# Fitting a minibinder to ribosomal protein bL17

How do you hold on to a surface covered in positive charge? That was the problem posed by this site on the large ribosomal subunit protein bL17 from Rhodospirillum rubrum. Arginines and lysines invite acidic partners, but water competes for those charges, so a binder must also fit the small nonpolar patches between them.

Here is the target: MRHGMSGRKLNRTSSHRKAMFANMAASLLKHEQIKTTLPKAKDLRPIAEKLITLGKGGTLHDRRQAHAILRDDAVVAKLFAVLGPRYKDRQGGYSRILKAGFRYGDAAPMAVIELVDRDPAAKGLDSGPTAEANDDDSEE

And here is the starting design, a 67-residue minibinder: MEEMKERLDDLLVELHDIIDRLEATGKAYKRNKTEENDLKDERVFEEDERTYAEYKRLKAEIERREQ

Every structure was computed, and every verdict on binding is a prediction drawn from a modelled interface, with nothing measured.

The binder's first helix ran along the target from R8 and R12, past A19, to K50 and A68. Its second helix faced the target's H61, R64 and R71. Each mutant was built on, and compared with, the best design so far, which I'll call the template. All substitutions were in the binder.

## H16L + L22Q

The binder's H16 hydrogen-bonded to the target's S15 and lay against S15, K18 and A19. Its L22 only grazed the target's R64, Q65 and A68. The H16L + L22Q mutant's predicted affinity decreased sharply, and the template stayed.

No reliable pose emerged. Leucine offers neither a flat ring nor a hydrogen bond, which may have mattered, though L22Q could also have been responsible.

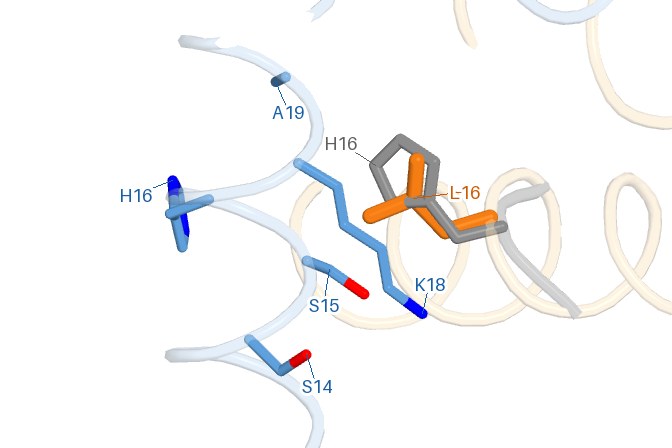
H16L overlaid on the template's pose near the target's S15, K18 and A19, with the old side chain gray, the new one orange and target residues blue. These views use one predicted model apiece and draw its polar contacts as dashes; the discussion ignores those that don't recur across predictions.

## I19L + F45K

The binder's I19 rested on the target's A68 and I69, and its F45 on the target's R64. This change was predicted to hurt binding badly.

The model could not place the mutant with confidence. Lysine put a positive charge where a ring had covered an arginine, so repulsion seemed likely. Leucine kept the hydrophobicity of position 19 but altered its shape.

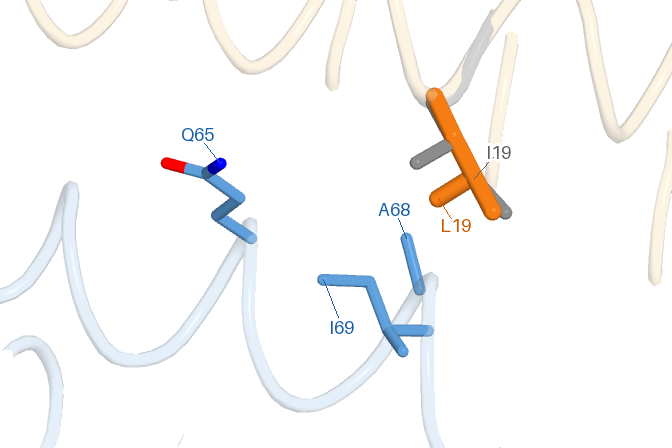
I19L laid onto the template's pose, with the target's Q65, A68 and I69.

## L12E + L22Q

The binder's L12 sat against the target's S15, H16 and A19, while L22 lay at the fringe of the interface. The computed outcome was a greatly destabilized complex.

The pose was uncertain. An acid might sound attractive against a basic protein, but position 12 faced small or largely uncharged residues, where a carboxylate would probably shed water without gaining a partner. L22Q's share remained unknown.

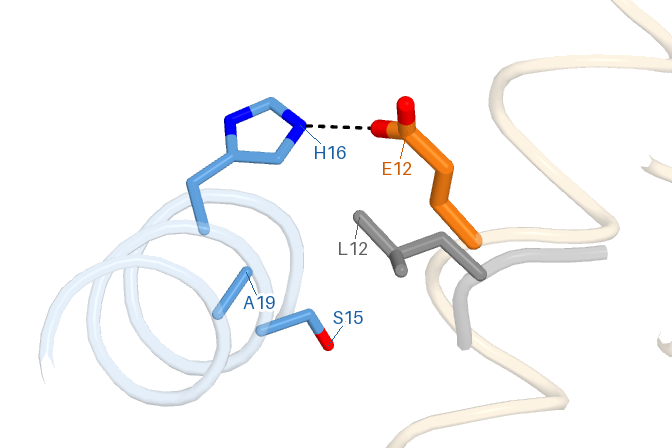
L12E beside the target's S15, H16 and A19.

## D20P + E23A

The binder's D20 had no lasting contact, whereas E23 formed a salt bridge with the target's K50 and leaned on Q65. Binding-wise, the mutant was predicted to be severely impaired.

No dependable arrangement appeared, and there were two plausible causes. Alanine could not pair with the lysine, and proline, lacking a backbone NH, tends to disrupt the middle of a helix.

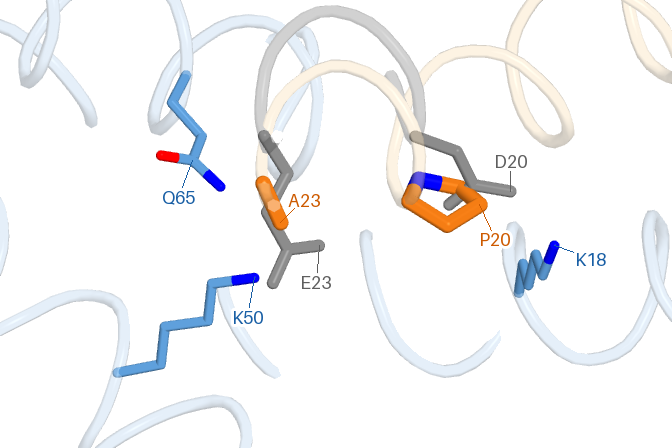
E23A and D20P, with the target's K18, K50 and Q65.

## D10M + I19T

The binder's D10 made salt bridges with the target's R8 and R12, and I19 covered the target's A68 and I69. So here was the deal with this mutant: it was predicted to bind worse.

Its placement was unresolved. Methionine removed the charge facing the arginines, and threonine offered less nonpolar surface than isoleucine. Either could have accounted for the decline.

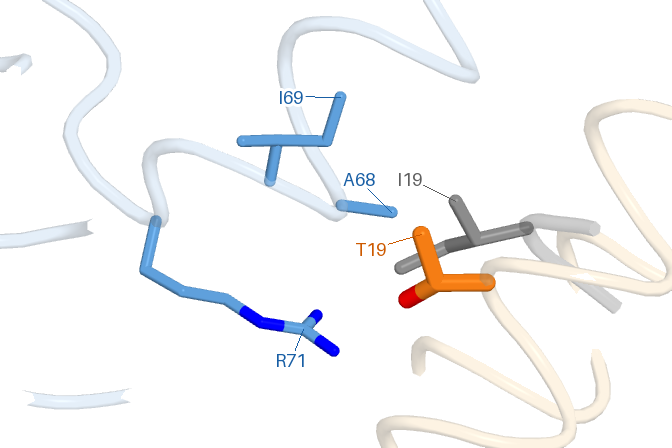
I19T near the target's A68, I69 and R71.

## L12M + I19R + E23W

All three positions lay on the first helix: L12 against the target's S15, H16 and A19, I19 against A68 and I69, and E23 against K50 and Q65. The mutant's predicted affinity decreased, so the starting design remained the template.

M12 kept the target's S15 and H16 but lost A19. R19 still lay on A68 and I69, and W23 rested on K50 and Q65 without the salt bridge. Touching the same residues was apparently not enough, perhaps because the binder had lost an acid and gained a base.

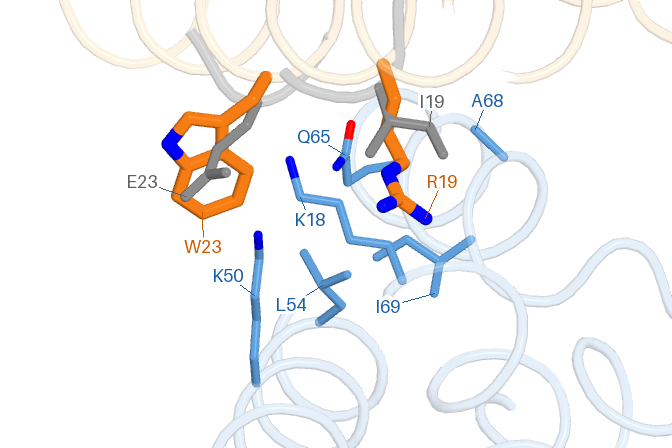
I19R and W23 from the E23W substitution, with the target's K50, Q65, A68 and I69.

## D17E + E42D

The binder's D17 had no persistent partner, and its E42 only brushed the target's R64. This change was predicted to help binding, and the mutant became the template.

D42 now formed a salt bridge with the target's R64, while E17 just reached the target's N11. Both substitutions preserved charge, so the gain may have come from better placement of a carboxylate. Glutamate also favors a helix more than aspartate does, which could have helped at 17. Neither was tested alone.

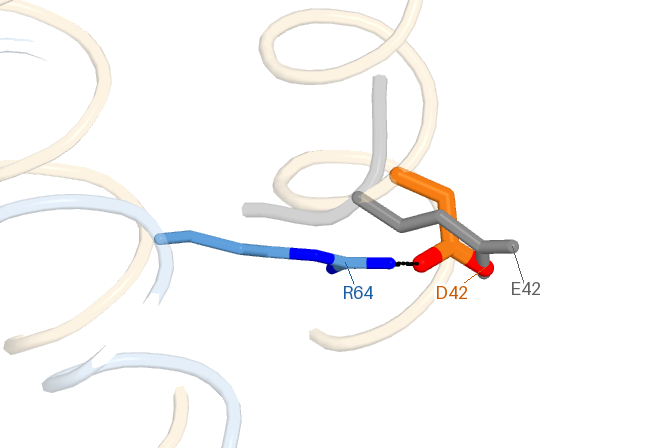
E42D next to the target's R64.

## L15F + F45Y + K59E

The binder's L15 skimmed the target's R71, F45 lay on the target's R64, and K59 had no regular contact. The modelled outcome was a strongly destabilized complex, and the D17E + E42D template stayed.

There was no trustworthy pose to explain it. Tyrosine adds only a hydroxyl to phenylalanine, but that group needs room and a partner. The bulkier F15 might equally have disturbed the binder's own packing.

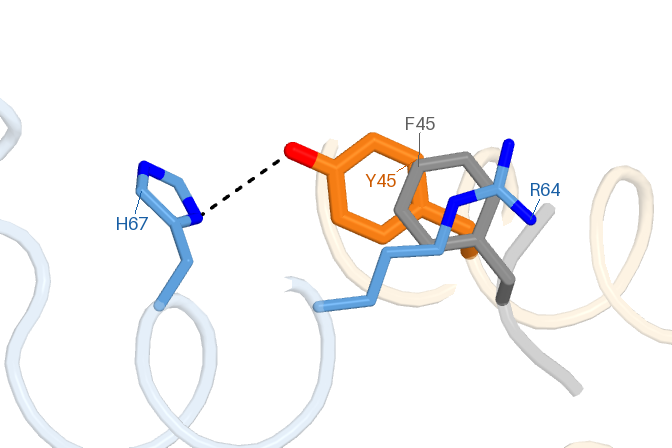
F45Y with the target's R64 and H67.

## E6M + D10S + F45I

In this template, the binder's E6 and D10 both formed salt bridges with the target's R12, and F45 covered R64. Binding-wise, the prediction was a heavily impaired mutant.

The model found no convincing pose. I would suspect both the loss of the acids around the target's R12 and the exchange of a flat ring for a branched side chain at 45.

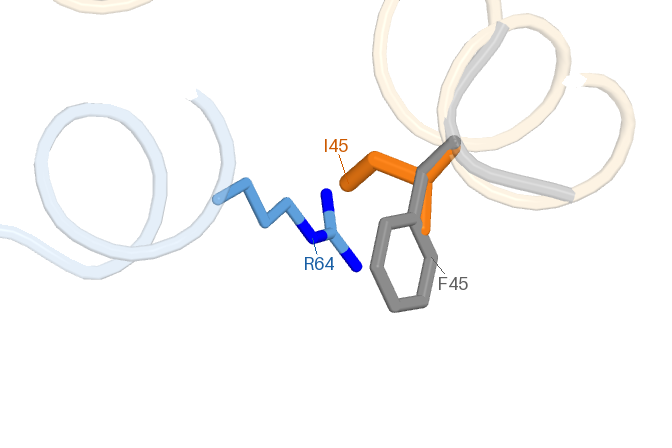
F45I superimposed on the template's pose beside the target's R64.

## H16Y + D42E + D48N

The binder's H16 hydrogen-bonded to the target's S15 and lay along K18 and A19. D42 and D48 formed salt bridges with the target's R64 and R71, respectively. Here was the deal this time: the mutant was predicted to bind better. It became the template, with E17 carried along.

Y16 kept the packing on the target's S15, K18 and A19, and traded the S15 hydrogen bond for one to the backbone of A19. E42, restored to its starting identity, rested against R64, and N48 hydrogen-bonded to R71.

Elsewhere, the binder's D38 gained a salt bridge to R64 and its E49 one to R71, so both arginines still had acidic partners. F45 reached the target's H67, while I19 lost the target's I69. The longer ring at 16 and this reshuffling were both plausible contributors, but I could not credit any single substitution.

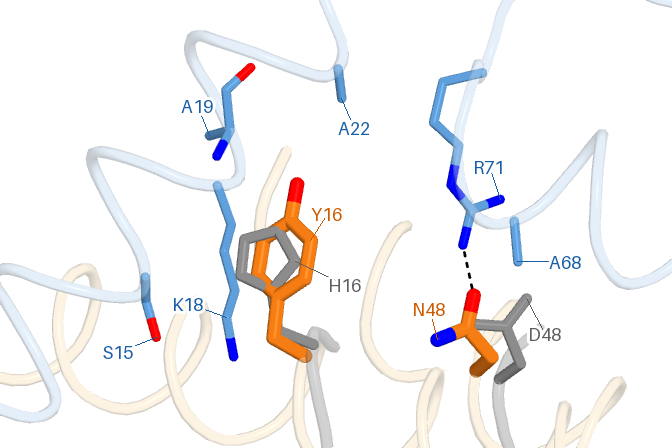
H16Y and D48N, with the target's S15, K18, A19 and R71.

## L15D + F45H

The binder's L15 now had no stable target contact, and F45 lay across the target's R64 and H67. The mutant's computed affinity fell steeply.

D15 did gain a salt bridge to the target's R71. But H45 retained only R64, and the binder's D38 and E42 both lost their hold on that arginine. The new ion pair apparently could not make up for this, and aspartate may also have weakened the first helix.

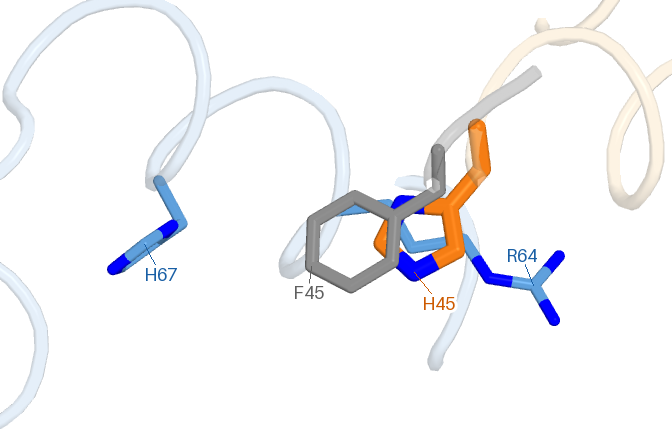
F45H against the target's R64 and H67.

## V13Q + Y16T

The binder's V13 nestled against the target's N11 and R12, while Y16 spanned S15, K18 and A19 and bonded to the A19 backbone. This change was predicted to hurt binding.

Q13 kept only the target's N11, and T16 only K18. The binder's I19 regained the target's I69 and L22 settled on R64, without making up the difference. Threonine was probably too short to stand in for the ring, consistent with a preference for aromatics at 16.

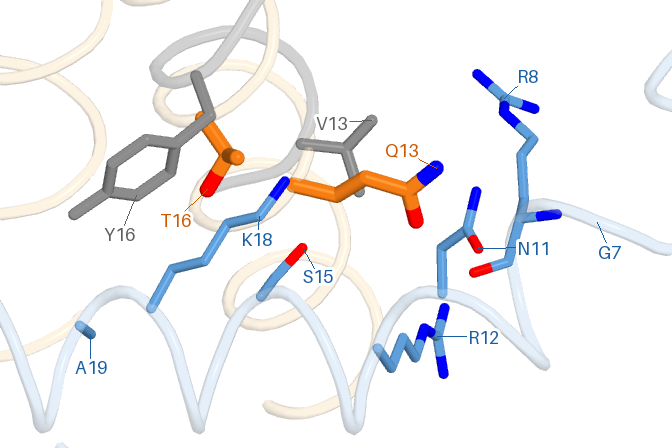
Y16T and V13Q among the target's N11, R12, S15, K18 and A19.

## E23M + E49D

The binder's E23 paired with the target's K50 and held Q65 through packing and a backbone hydrogen bond. E49 hydrogen-bonded to the target's H67 and paired with R71. The predicted outcome was a much less stable complex.

M23 kept only the packing on Q65, and D49 merely grazed R64. The second helix's contacts shifted too: D38 lost the target's H61 and R64, and D41 lost its R64 salt bridge. New links, including D41 to H61 and E42 to R64, did not compensate. I inferred that charge mattered at 23 and reach at 49.

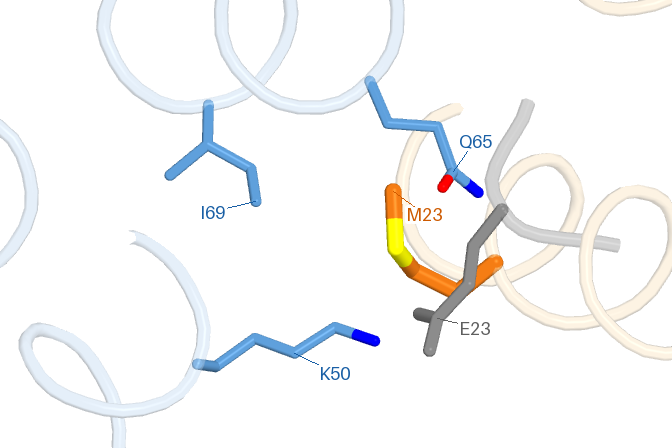
E23M near the target's K50, Q65 and I69.

## E6M + L22Y + D38P

The binder's E6 now scarcely met the target's R12, and L22 remained peripheral. D38 hydrogen-bonded to the target's H61 and paired with R64. Binding-wise, the mutant was expected to be greatly impaired.

It had no well-defined pose. Proline removed a useful carboxylate and could have bent the second helix, while tyrosine may have crowded position 22.

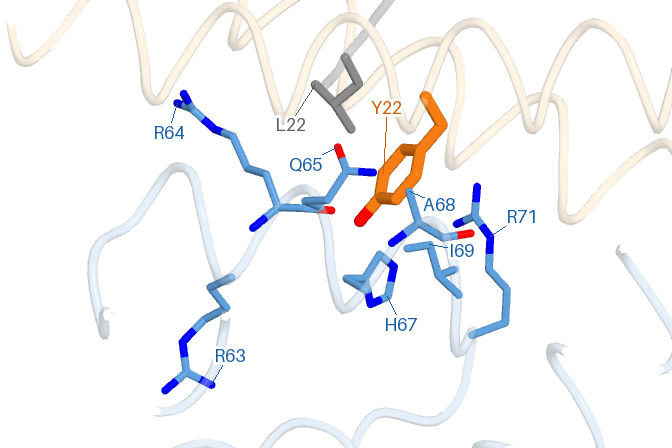
L22Y laid onto the template's pose near the target's R64, Q65 and A68.

## L12A + E23R + E49R

The binder's L12 covered the target's S15, H16 and A19, while E23 and E49 paired with the target's K50 and R71. The deal with this mutant was far worse predicted binding.

No credible pose was found. The arginines presumably turned attraction into repulsion at both sites, and alanine left little to pack with at 12.

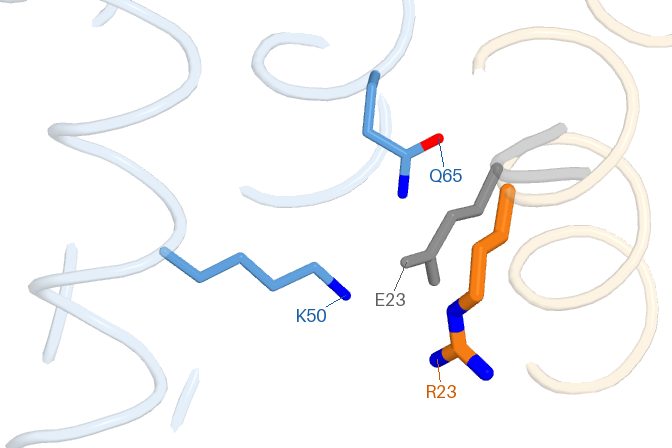
E23R overlaid on the template's pose, with the target's K50 and Q65.

## D38E + N48Y

The binder's D38 engaged the target's H61 and R64, and N48 hydrogen-bonded to the target's R71. The mutant's predicted affinity decreased sharply, and the template was kept.

Y48 lay against the target's A68 and R71 and bonded to the A68 backbone. Other contacts appeared too, including one from the binder's Y16 to R71. But E38 held nothing steadily, the binder's Y29 left H61, D41 lost its salt bridge to R64, and E42 lost its packing there. Either the longer acid or the bulky ring may have dislodged this end of the interface.

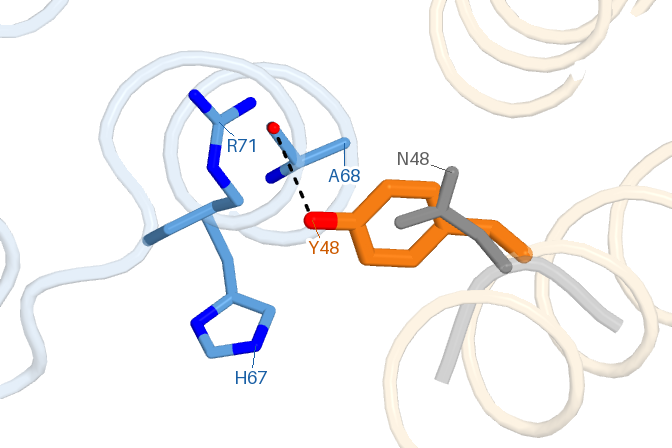
N48Y with the target's H67, A68 and R71.

## What this target wants

The best design was the H16Y + D42E + D48N mutant. Since position 42 had reverted, it differed from the start by H16Y + D17E + D48N. It was predicted to bind far better than the starting design, with a confidently modelled interface.

Its sequence was: MEEMKERLDDLLVELYEIIDRLEATGKAYKRNKTEENDLKDERVFEENERTYAEYKRLKAEIERREQ

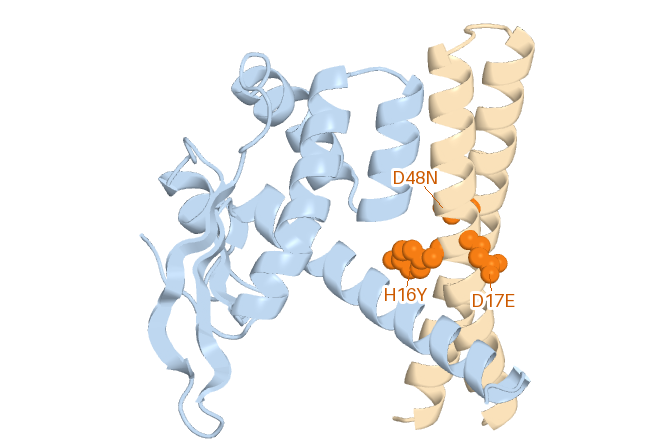
The final complex, with the target pale blue, the binder pale orange and side chains that differ from the start as orange spheres.

Substitutions always came in groups, so these preferences are inferences. On the first helix, the predictions favored acids at binder positions 10 and 23, facing the target's R8, R12 and K50. Between them, they favored nonpolar L12, V13 and I19, and an aromatic ring at 16, with tyrosine reaching the backbone of the target's A19.

On the second helix, they favored short acids at 38 and 41 around the target's H61 and R64, and phenylalanine at 45 across R64 and H67. The target's R71 was served by a full-length glutamate at 49, a small polar residue at 48 and the ring of Y52. Either acid appeared workable at 42.

The predictions argued against positive charges facing the basic residues, prolines within the helices, and polar or shortened replacements for the packing residues. They also warned against accepting a new contact at the cost of the network around the target's R64.